# Computational notebook: a minibinder against an IS110 family transposase

The surface covered by the binder is a largely greasy patch on the target. At its center are two strands, L50 to I52 and Y74 to I77. Around them lie the start of the chain (M1 to V3), the loops at P47 to V49 and G71 to A73, H21, and the tail from L102 to I107. Much of what is exposed is either hydrophobic side chain or bare backbone, so a binder here has both greasy and polar groups to satisfy.

The target is an IS110 family transposase from Lactobacillaceae, and the sequence used may be one domain of it. Enzymes of this family move pieces of DNA from place to place.

Target sequence: MHVLGIDVSRGRSSCALLYDHRVVTEFPIVHNKSGLSNLQSVIKNDPGVLPIFETTGVYSRVLAQFFNDLGIAYLEINPLEASIRMAGLRRQKTDRSDAIRLALLGIN

The binder is an 88-residue minibinder. Its strand, F58 to H61, pairs through its backbone with the target strand at Y74 to E76. Its last helix crosses the patch, with T73, E76, M77, F80 and E83 facing the target.

Starting design: EKELRKKFIKLAKEYKKAAKENPDMKVNFKTFEEFLKKNGMTEDELKKIYKILKKLGFTIHAPDNGDEKMRKTLLEMISFLIELFESQ

Predicted complex (target, then binder):
């Protein structure tokens, strides 16, 4: 199972690829033509990867439009609801990369 | 709710199997929903599945077009939903 977890911020995103529940790579993108072209290349090299990201707020509209334009299905995640389901596992603060957290929540 | 999740898991697995065995099968979100309904899931049951998914923190965004280029992503999403419901 190939998952692309995306943590959307102002003008940029932190991305993580997971294969079979394991992080295989992490990378940032900037929400401009160059950054989106790089994201498209990542998807082209891993066709069928499932994007998972929060779609609240204006900063995620660029990504939603990008995937819609490519015809790629994706899952919207509400991190509060998903993290409640994970609360029994741990309450660790991991501020390094929320992209990994989103992708791990998607597995559990 | 438990029986509904079991029904969804069963039918979703059957859809994936049919897609793998038949490369010519049209695979998109519309055909997935049609398959579920033709194989015994009512419209109301499907709505309940989406409510359960939303309570777990997830909302599906999938184009209804017949673009076969994105066949793999839809099948991957179905796999994710199966694993999610099995973990409940």
């Amino acid at each position: 199972m190939h998952v692309l977890g995306i943590d959307v911020s102002r003008g940029r995103s932190s991305c993580a690829l997971l294969y079979d529940h394991r992080v295989v790579t992490e990378f940032p993108i900037v929400h401009n033509k160059s950054g989106l072209s790089n994201l498209q290349s990542v998807i082209k090299n891993d066709p069928g990867v499932l994007p998972i990201f929060e779609t609240t707020g204006v900063y995620s509209r660029v990504l939603a439009q990008f995937f819609n334009d490519l015809g790629i299905a994706y899952l919207e995640i509400n991190p509060l609801e998903a993290s409640i389901r994970m609360a029994g596992l741990r309450r660790q603060k991991t501020d390094r990369s929320d992209a990994i957290r989103l992708a791990l929540l998607g597995i559990n | 709710e438990k029986e509904l999740r079991k029904k969804f898991i069963k039918l979703a697995k059957e859809y994936k199997k049919a897609a793998k065995e038949n490369p010519d099968m049209k695979v998109n979100f519309k055909t997935f929903e049609e398959f579920l309904k033709k194989n015994g899931m009512t419209e109301d049951e499907l709505k309940k599945i989406y409510k359960i998914l939303k309570k777990l923190g997830f909302t599906i965004h999938a184009p209804d077009n017949g673009d076969e280029k994105m066949r793999k992503t839809l099948l991957e999403m179905i796999s994710f939903l199966i694993e999610l419901f099995e973990s409940q």

Every structure and every outcome below was computed by a structure prediction model; none has been tested at the bench. Each design was compared with the running best, which at first was the starting design.

## 1. F80Y

The mutation F80Y was predicted to improve binding, and it became part of the running best. Position 80 is on the last helix. The starting phenylalanine packed against target M1, L50, I52, L75 and G106. Tyrosine kept all of those contacts, added V3 and I107, and its side chain hydrogen-bonded to the target backbone at A103 and G106. The likely reason is that tyrosine keeps the aromatic ring while its hydroxyl satisfies polar backbone that phenylalanine cannot.

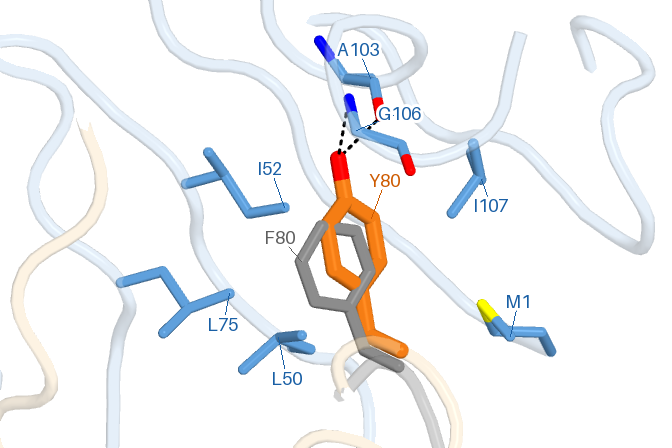
Close-up of F80Y, with the old side chain in gray, the new one in orange, and target residues M1, L50, I52, L75, A103, G106 and I107 in blue. Here and below, any dashes link polar atoms that lie close in one sampled model; only those that persist from model to model count as bonds in the text.

## 2. I60V and L81V

With I60V and L81V together, the design ranked worse, and neither mutation was kept. I60 sits on the binder's strand and made only slight contact with target Y74 and L75; the valine packed on L75 more definitely. L81 is on the last helix and had no steady contact with the target, as leucine or as valine. Nearby, T73 gave up target L50 but gained I72 and a hydrogen bond to the backbone of A73. These contacts do not explain the drop, and the pair leaves open which mutation caused it.

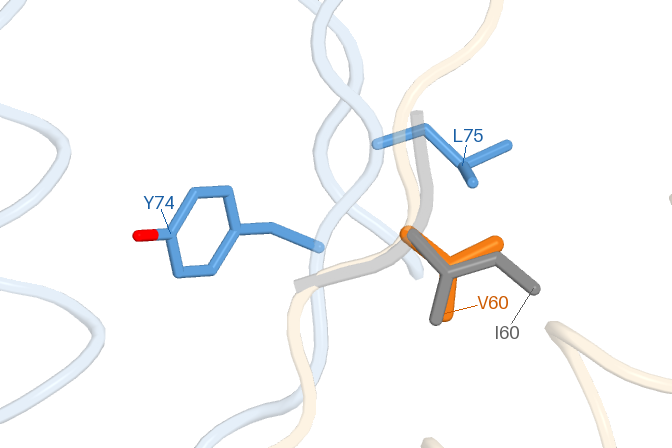
Close-up of I60V, with the old side chain in gray, the new one in orange, and target residues Y74 and L75 in blue.

## 3. T73L and Y80H

T73L and Y80H together were predicted to be strongly damaging, so the running best stood. In that running best, the T73 side chain hydrogen-bonded to the backbone of target V49 and packed on L50 and A73, while Y80 filled its greasy pocket and bonded to the backbone of A103 and G106. In the new design the model could not place either residue reliably, so no replacement contacts can be read. Leucine has no polar group to offer the V49 backbone, and histidine is smaller and more polar than tyrosine; either change could have contributed.

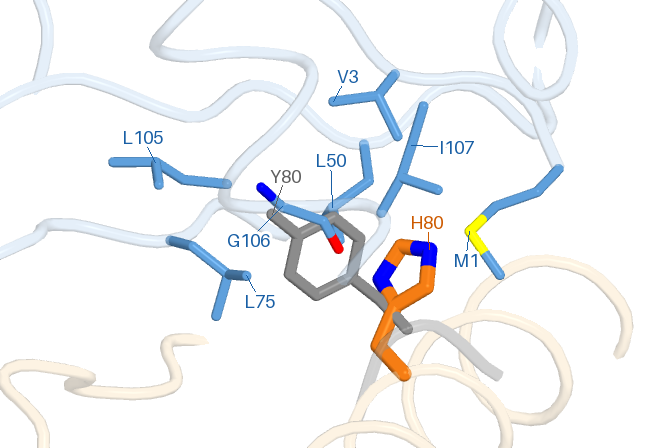
Close-up of Y80H, with the old side chain in gray, the new one in orange, and target residues M1, V3, L50, L75, L105, G106 and I107 in blue.

## 4. E83Q

E83Q, made alone, ranked far worse than the running best and was dropped. E83 lies near the end of the last helix, where it hydrogen-bonded to target H21 and packed on M1 and I107. The glutamine kept only M1. Elsewhere, Y80 lost I107, T73 lost its bond to the V49 backbone, and F58 exchanged G106 for I52. Glutamine is close to glutamate in size but carries no charge, which suggests that the negative charge matters beside H21.

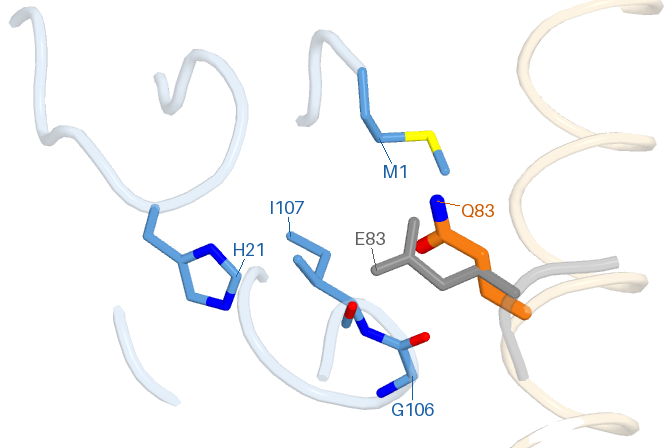
Close-up of E83Q, with the old side chain in gray, the new one in orange, and target residues M1, H21, G106 and I107 in blue.

## 5. M77I and L81Q

The design with M77I and L81Q was expected to bind much less well, and the running best did not change. M77, in the middle of the last helix, packed on target L50, A73, Y74 and L75; L81 had no steady target contact. Neither new residue was placed with any confidence. Isoleucine is as greasy as methionine but shorter and branched, so it may not reach the same surface. Glutamine puts a polar group where leucine was, and the blame cannot be divided between the two.

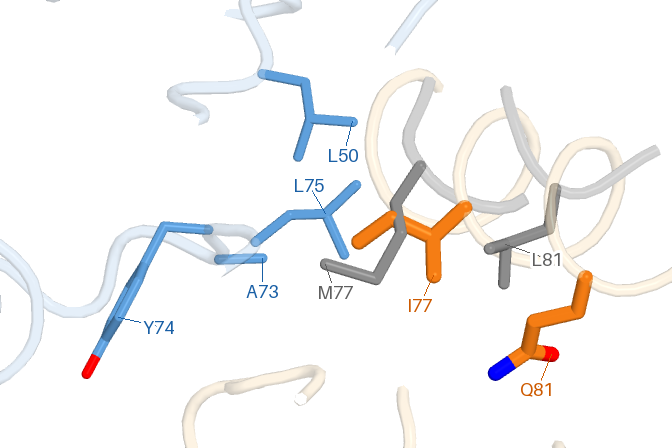
Close-up of M77I and L81Q, with the old side chains in gray, the new ones in orange, and target residues L50, A73, Y74 and L75 in blue.

## 6. T73Y and L81N

Combining T73Y with L81N was predicted to impair binding severely, and both were discarded. T73 is a small residue facing the target's V49, L50 and A73, where it made a side-chain hydrogen bond to the V49 backbone. The tyrosine had no dependable placement in the model, and neither did the asparagine at 81. Tyrosine is far bulkier than threonine and may not fit the space, though L81N could equally have done the harm.

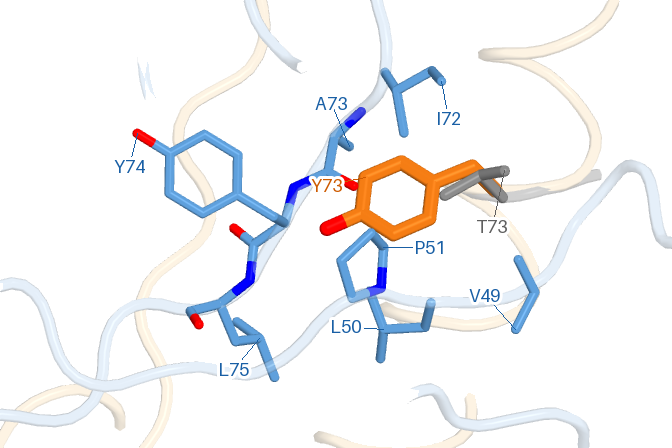
Close-up of T73Y, laid onto the earlier design's pose, with the old side chain in gray, the new one in orange, and target residues V49, L50, P51, I72, A73, Y74 and L75 in blue.

## 7. L56A and T73I

L56A and T73I, tried as a pair, ranked far worse, leaving the running best in place. L56 is at the end of the third helix, and its backbone hydrogen-bonded to target R85; the alanine was left with only faint contact with E81 and R85. At 73, isoleucine packed on target G48 and A73 but lost L50 and the bond to the V49 backbone. Isoleucine has no polar group with which to replace that bond, a plausible part of the loss, but the change at 56 came with it.

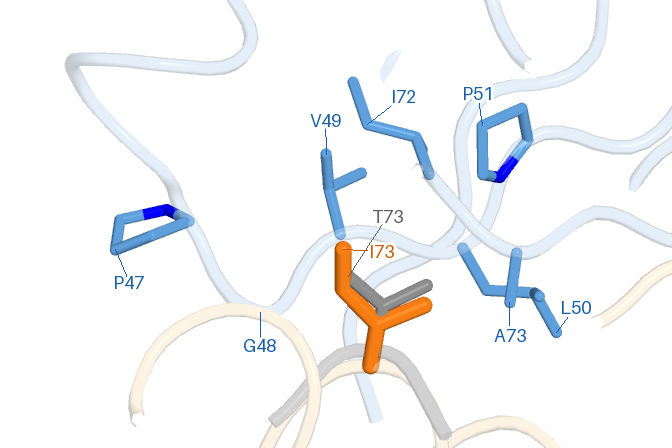
Close-up of T73I, with the old side chain in gray, the new one in orange, and target residues P47, G48, V49, L50, P51, I72 and A73 in blue.

## 8. H61Y and Y80R

H61Y with Y80R was predicted to be highly damaging, and neither was carried forward. H61, on the binder's strand, paired through its backbone with target Y74 and bonded through its side chain to E76. Y80 held the greasy pocket around target L50 and L75. The model gave no trustworthy position for either new residue. Arginine brings a positive charge and no aromatic ring to a mostly hydrophobic pocket, which probably hurt; the effect of H61Y cannot be separated from it.

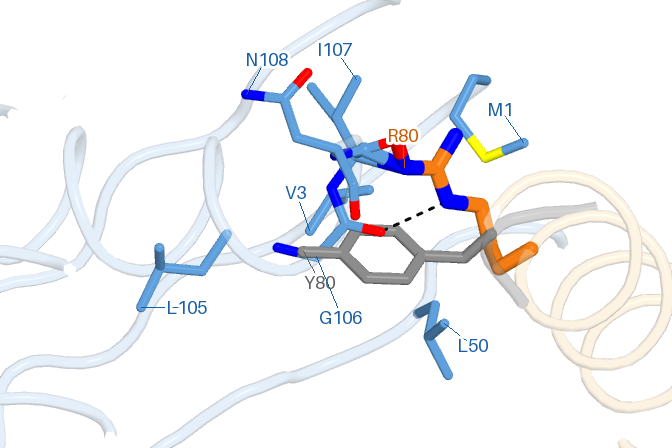
Close-up of Y80R, with the old side chain in gray, the new one in orange, and target residues M1, V3, L50, L105, G106, I107 and N108 in blue.

## 9. A62L and M77E

For A62L plus M77E, the prediction was a large loss of binding, and the running best was retained. A62, in the loop after the strand, had only light contact with target A73. M77 packed on target L50, A73, Y74 and L75. Neither replacement settled into a reliable position. Glutamate places a negative charge against that greasy group, a likely problem, although the larger side chain at 62 may also have mattered.

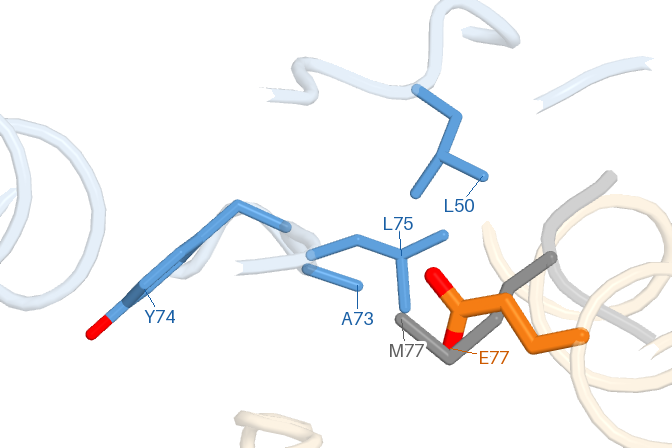
Close-up of M77E, with the old side chain in gray, the new one in orange, and target residues L50, A73, Y74 and L75 in blue.

## 10. E76K and Y80L

E76K and Y80L together ranked far worse, and the running best kept both original residues. E76, on the last helix, packed on target M1 and L50, and its side chain hydrogen-bonded to the backbone of H2. Y80 packed broadly and bonded to the backbone of A103 and G106. Neither new residue could be positioned confidently. Leucine is greasy but lacks both the ring and the hydroxyl of tyrosine, while lysine reverses the charge at 76; the two effects are entangled.

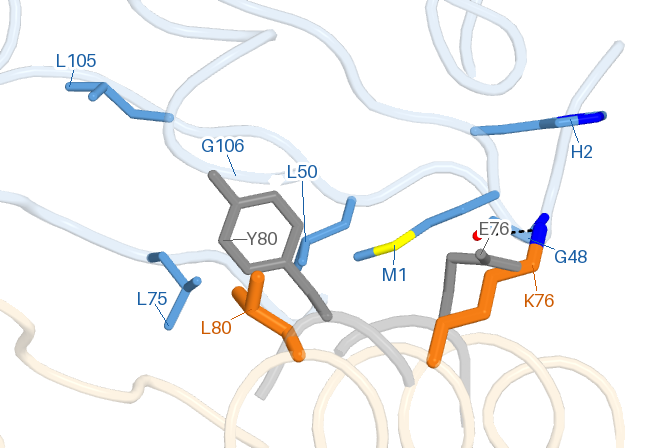
Close-up of Y80L and E76K, with the old side chains in gray, the new ones in orange, and target residues M1, H2, G48, L50, L75, L105 and G106 in blue.

## 11. F58M

F58M, a single mutation, was predicted to impair binding, so F58 stayed. F58 opens the binder's strand and packed on target L75, I77, L105 and G106. Methionine held on to I77 and L105 but lost the other two, while neighboring I60 picked up L75. Methionine is hydrophobic but not aromatic, so the flat ring seems to be worth keeping here.

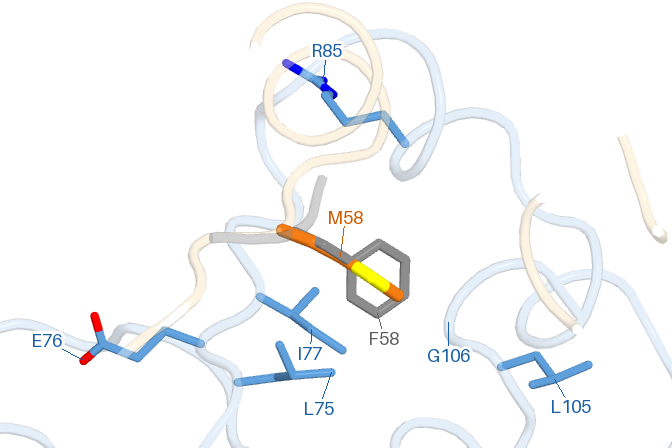
Close-up of F58M, with the old side chain in gray, the new one in orange, and target residues L75, E76, I77, R85, L105 and G106 in blue.

## 12. H61K and T73N

The pair H61K and T73N was predicted to be advantageous, and both mutations joined F80Y in the running best. K61 kept the backbone pairing with target Y74 and the packing on Y74 and E76, but not the histidine's side-chain bond to E76. N73 kept the bond to the V49 backbone, added one to the backbone of A73, and packed on G48, I72 and A73, giving up L50. I60 also gained L75. Asparagine's polar amide probably suits the exposed backbone, but the gain belongs to the pair.

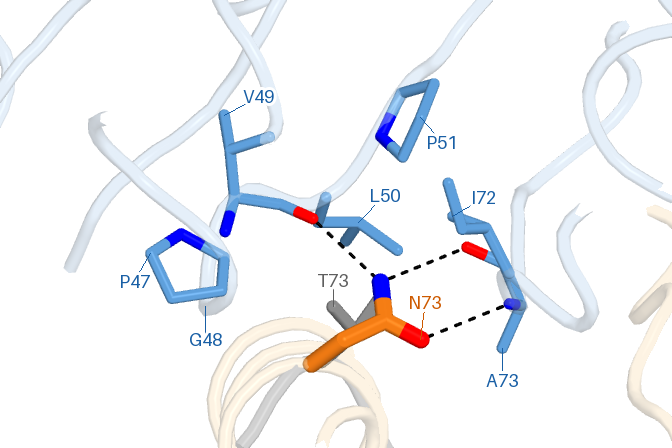
Close-up of T73N, with the old side chain in gray, the new one in orange, and target residues P47, G48, V49, L50, P51, I72 and A73 in blue.

## 13. I60V and E76N

I60V together with E76N was predicted to be tolerated, ranking about level with the running best, which was left unchanged. V60 packed on target L75 just as isoleucine had. At 76, glutamate had packed on M1, H2 and L50 and bonded to the H2 backbone; asparagine bonded to the backbone of G48 instead. One polar contact replaced another, which may be why so little changed.

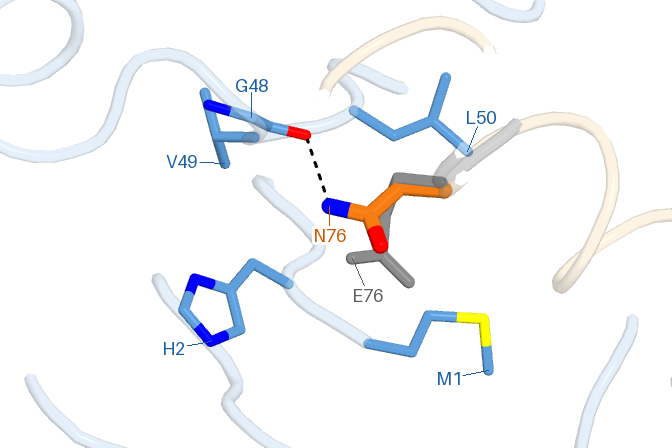
Close-up of E76N, with the old side chain in gray, the new one in orange, and target residues M1, H2, G48, V49 and L50 in blue.

## 14. I60T and E83K

I60T combined with E83K was expected to hurt binding badly, and neither was adopted. T60 still packed on target L75. K83 still packed on M1 and I107 but lost the hydrogen bond to H21. Among the other changes, Y80 lost its bond to the A103 backbone, while M77 gained A73 and Y74. Lysine reverses the charge next to H21, a likely cause of harm, though I60T was never tested apart from it.

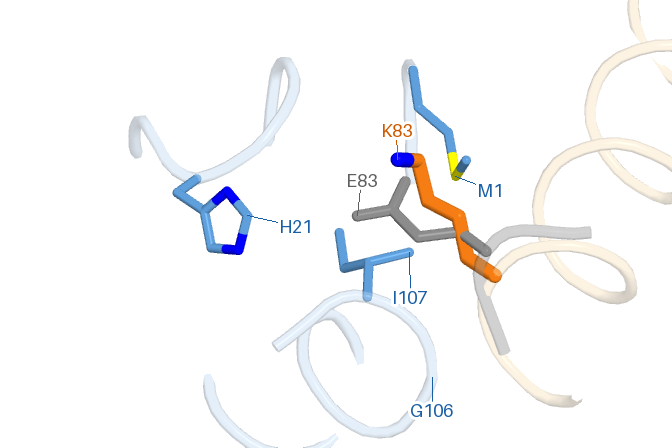
Close-up of E83K, with the old side chain in gray, the new one in orange, and target residues M1, H21, G106 and I107 in blue.

## 15. K55R and K72Q

K55R and K72Q made almost no difference to the predicted ranking, and the running best was kept. R55 touched target E81 as lightly as K55 had. Q72 packed on G48, where K72 had made only slight contact. Both positions lie at the margin of the interface, which fits the small effect.

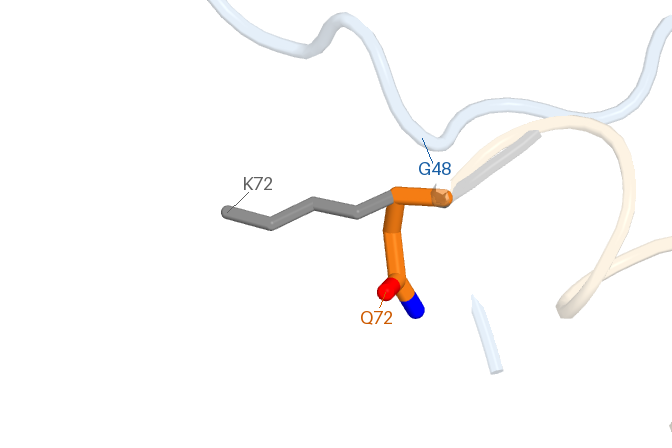
Close-up of K72Q, with the old side chain in gray, the new one in orange, and target residue G48 in blue.

## 16. K69Q and E76N

K69Q and E76N left the design ranking about the same, so nothing was carried forward. K69 had only a glancing contact with target P47, and Q69 had no steady one. N76 again exchanged the H2 backbone and its packing for a bond to the G48 backbone. P63 gained contact with I72. As in design 13, the exchange at 76 came without a clear gain or loss.

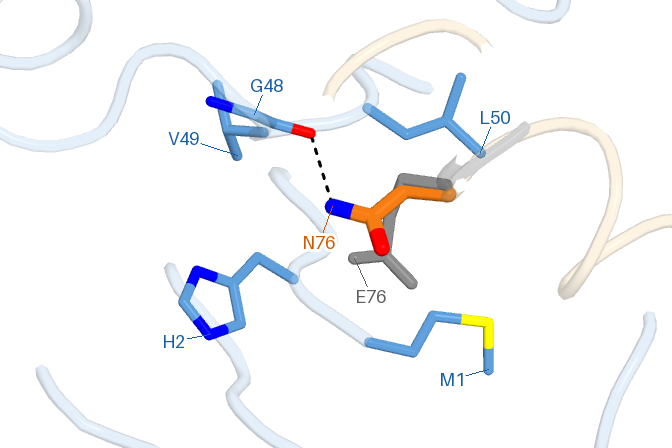
Close-up of E76N, with the old side chain in gray, the new one in orange, and target residues M1, H2, G48, V49 and L50 in blue.

## 17. N73P and S79P

N73P and S79P were together predicted to be severely damaging, and the running best stood. N73 had bonded to the backbone of target V49 and A73, and S79 lightly touched M1. Neither proline had a credible placement. Proline disrupts the interior of a helix, and both positions are in the helix that carries much of the interface, so either could have done the damage.

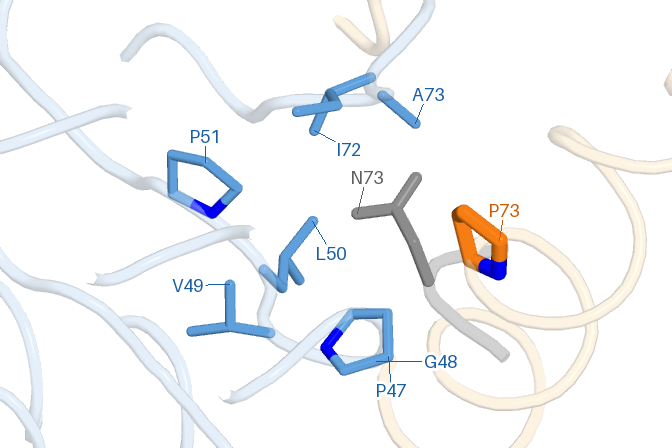
Close-up of N73P, with the old side chain in gray, the new one in orange, and target residues P47, G48, V49, L50, P51, I72 and A73 in blue.

## 18. L53I

L53I, made alone, was predicted to be tolerated, with a ranking close to that of the running best, which kept L53. Position 53 is on the third helix and had no steady contact with the target before or after. S87 gained a side-chain bond to the backbone of G106, with no clear benefit. Swapping one greasy residue for another of the same size, away from the target, would be expected to matter little.

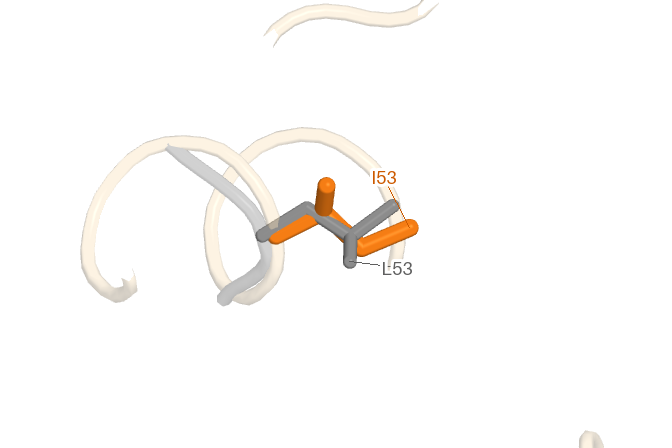
Close-up of L53I, with the old side chain in gray and the new one in orange; no target residue is close enough to be drawn.

## The best design

The overall best was design 12, which carries F80Y, H61K and T73N on the starting sequence.

Best design: EKELRKKFIKLAKEYKKAAKENPDMKVNFKTFEEFLKKNGMTEDELKKIYKILKKLGFTIKAPDNGDEKMRKNLLEMISYLIELFESQ

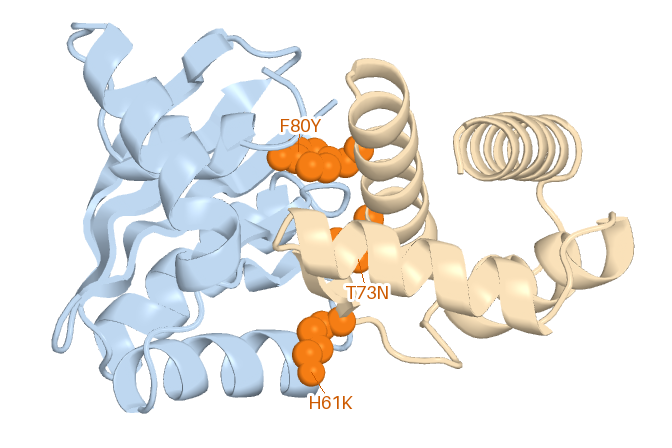
The whole final complex, with the target in pale blue, the binder in pale orange, and the side chains that differ from the start as orange spheres.

## What this target wants from a binder

The predictions favor a strand that pairs with the target's Y74 to E76 and a helix that lies across its greasy center. The clearest side-chain lessons come from mutations made alone. Position 80 favors tyrosine over phenylalanine: a ring for the pocket around L50 and L75, and a hydroxyl for the backbone at A103 and G106. Histidine, arginine and leucine there all appeared in much worse designs, each alongside another mutation. Position 58 favors phenylalanine over methionine. Position 83 favors glutamate near H21; losing the charge was costly, and the design that reversed it also fell far.

Other lessons are less certain. Position 73 seems to want a small polar side chain that can reach the backbone of V49 and A73. Asparagine was in the better pair, while leucine, tyrosine, isoleucine and proline were all in failing ones. Lysine at 61 shared asparagine's gain, so its own worth is unknown. Position 77 probably wants a flexible greasy residue, since isoleucine and glutamate both came with large losses, again in pairs.

Some positions look forgiving. Asparagine at 76 was tolerated twice, and valine at 60 once, though valine was also in a design that ranked worse. The mutations tried at 53, 55, 69 and 72 changed little. L81 deserves caution: it has no steady target contact, yet all three designs that altered it ranked worse.

What the predictions advise against is charge in the greasy center, loss of the negative charge beside H21, and proline within the last helix.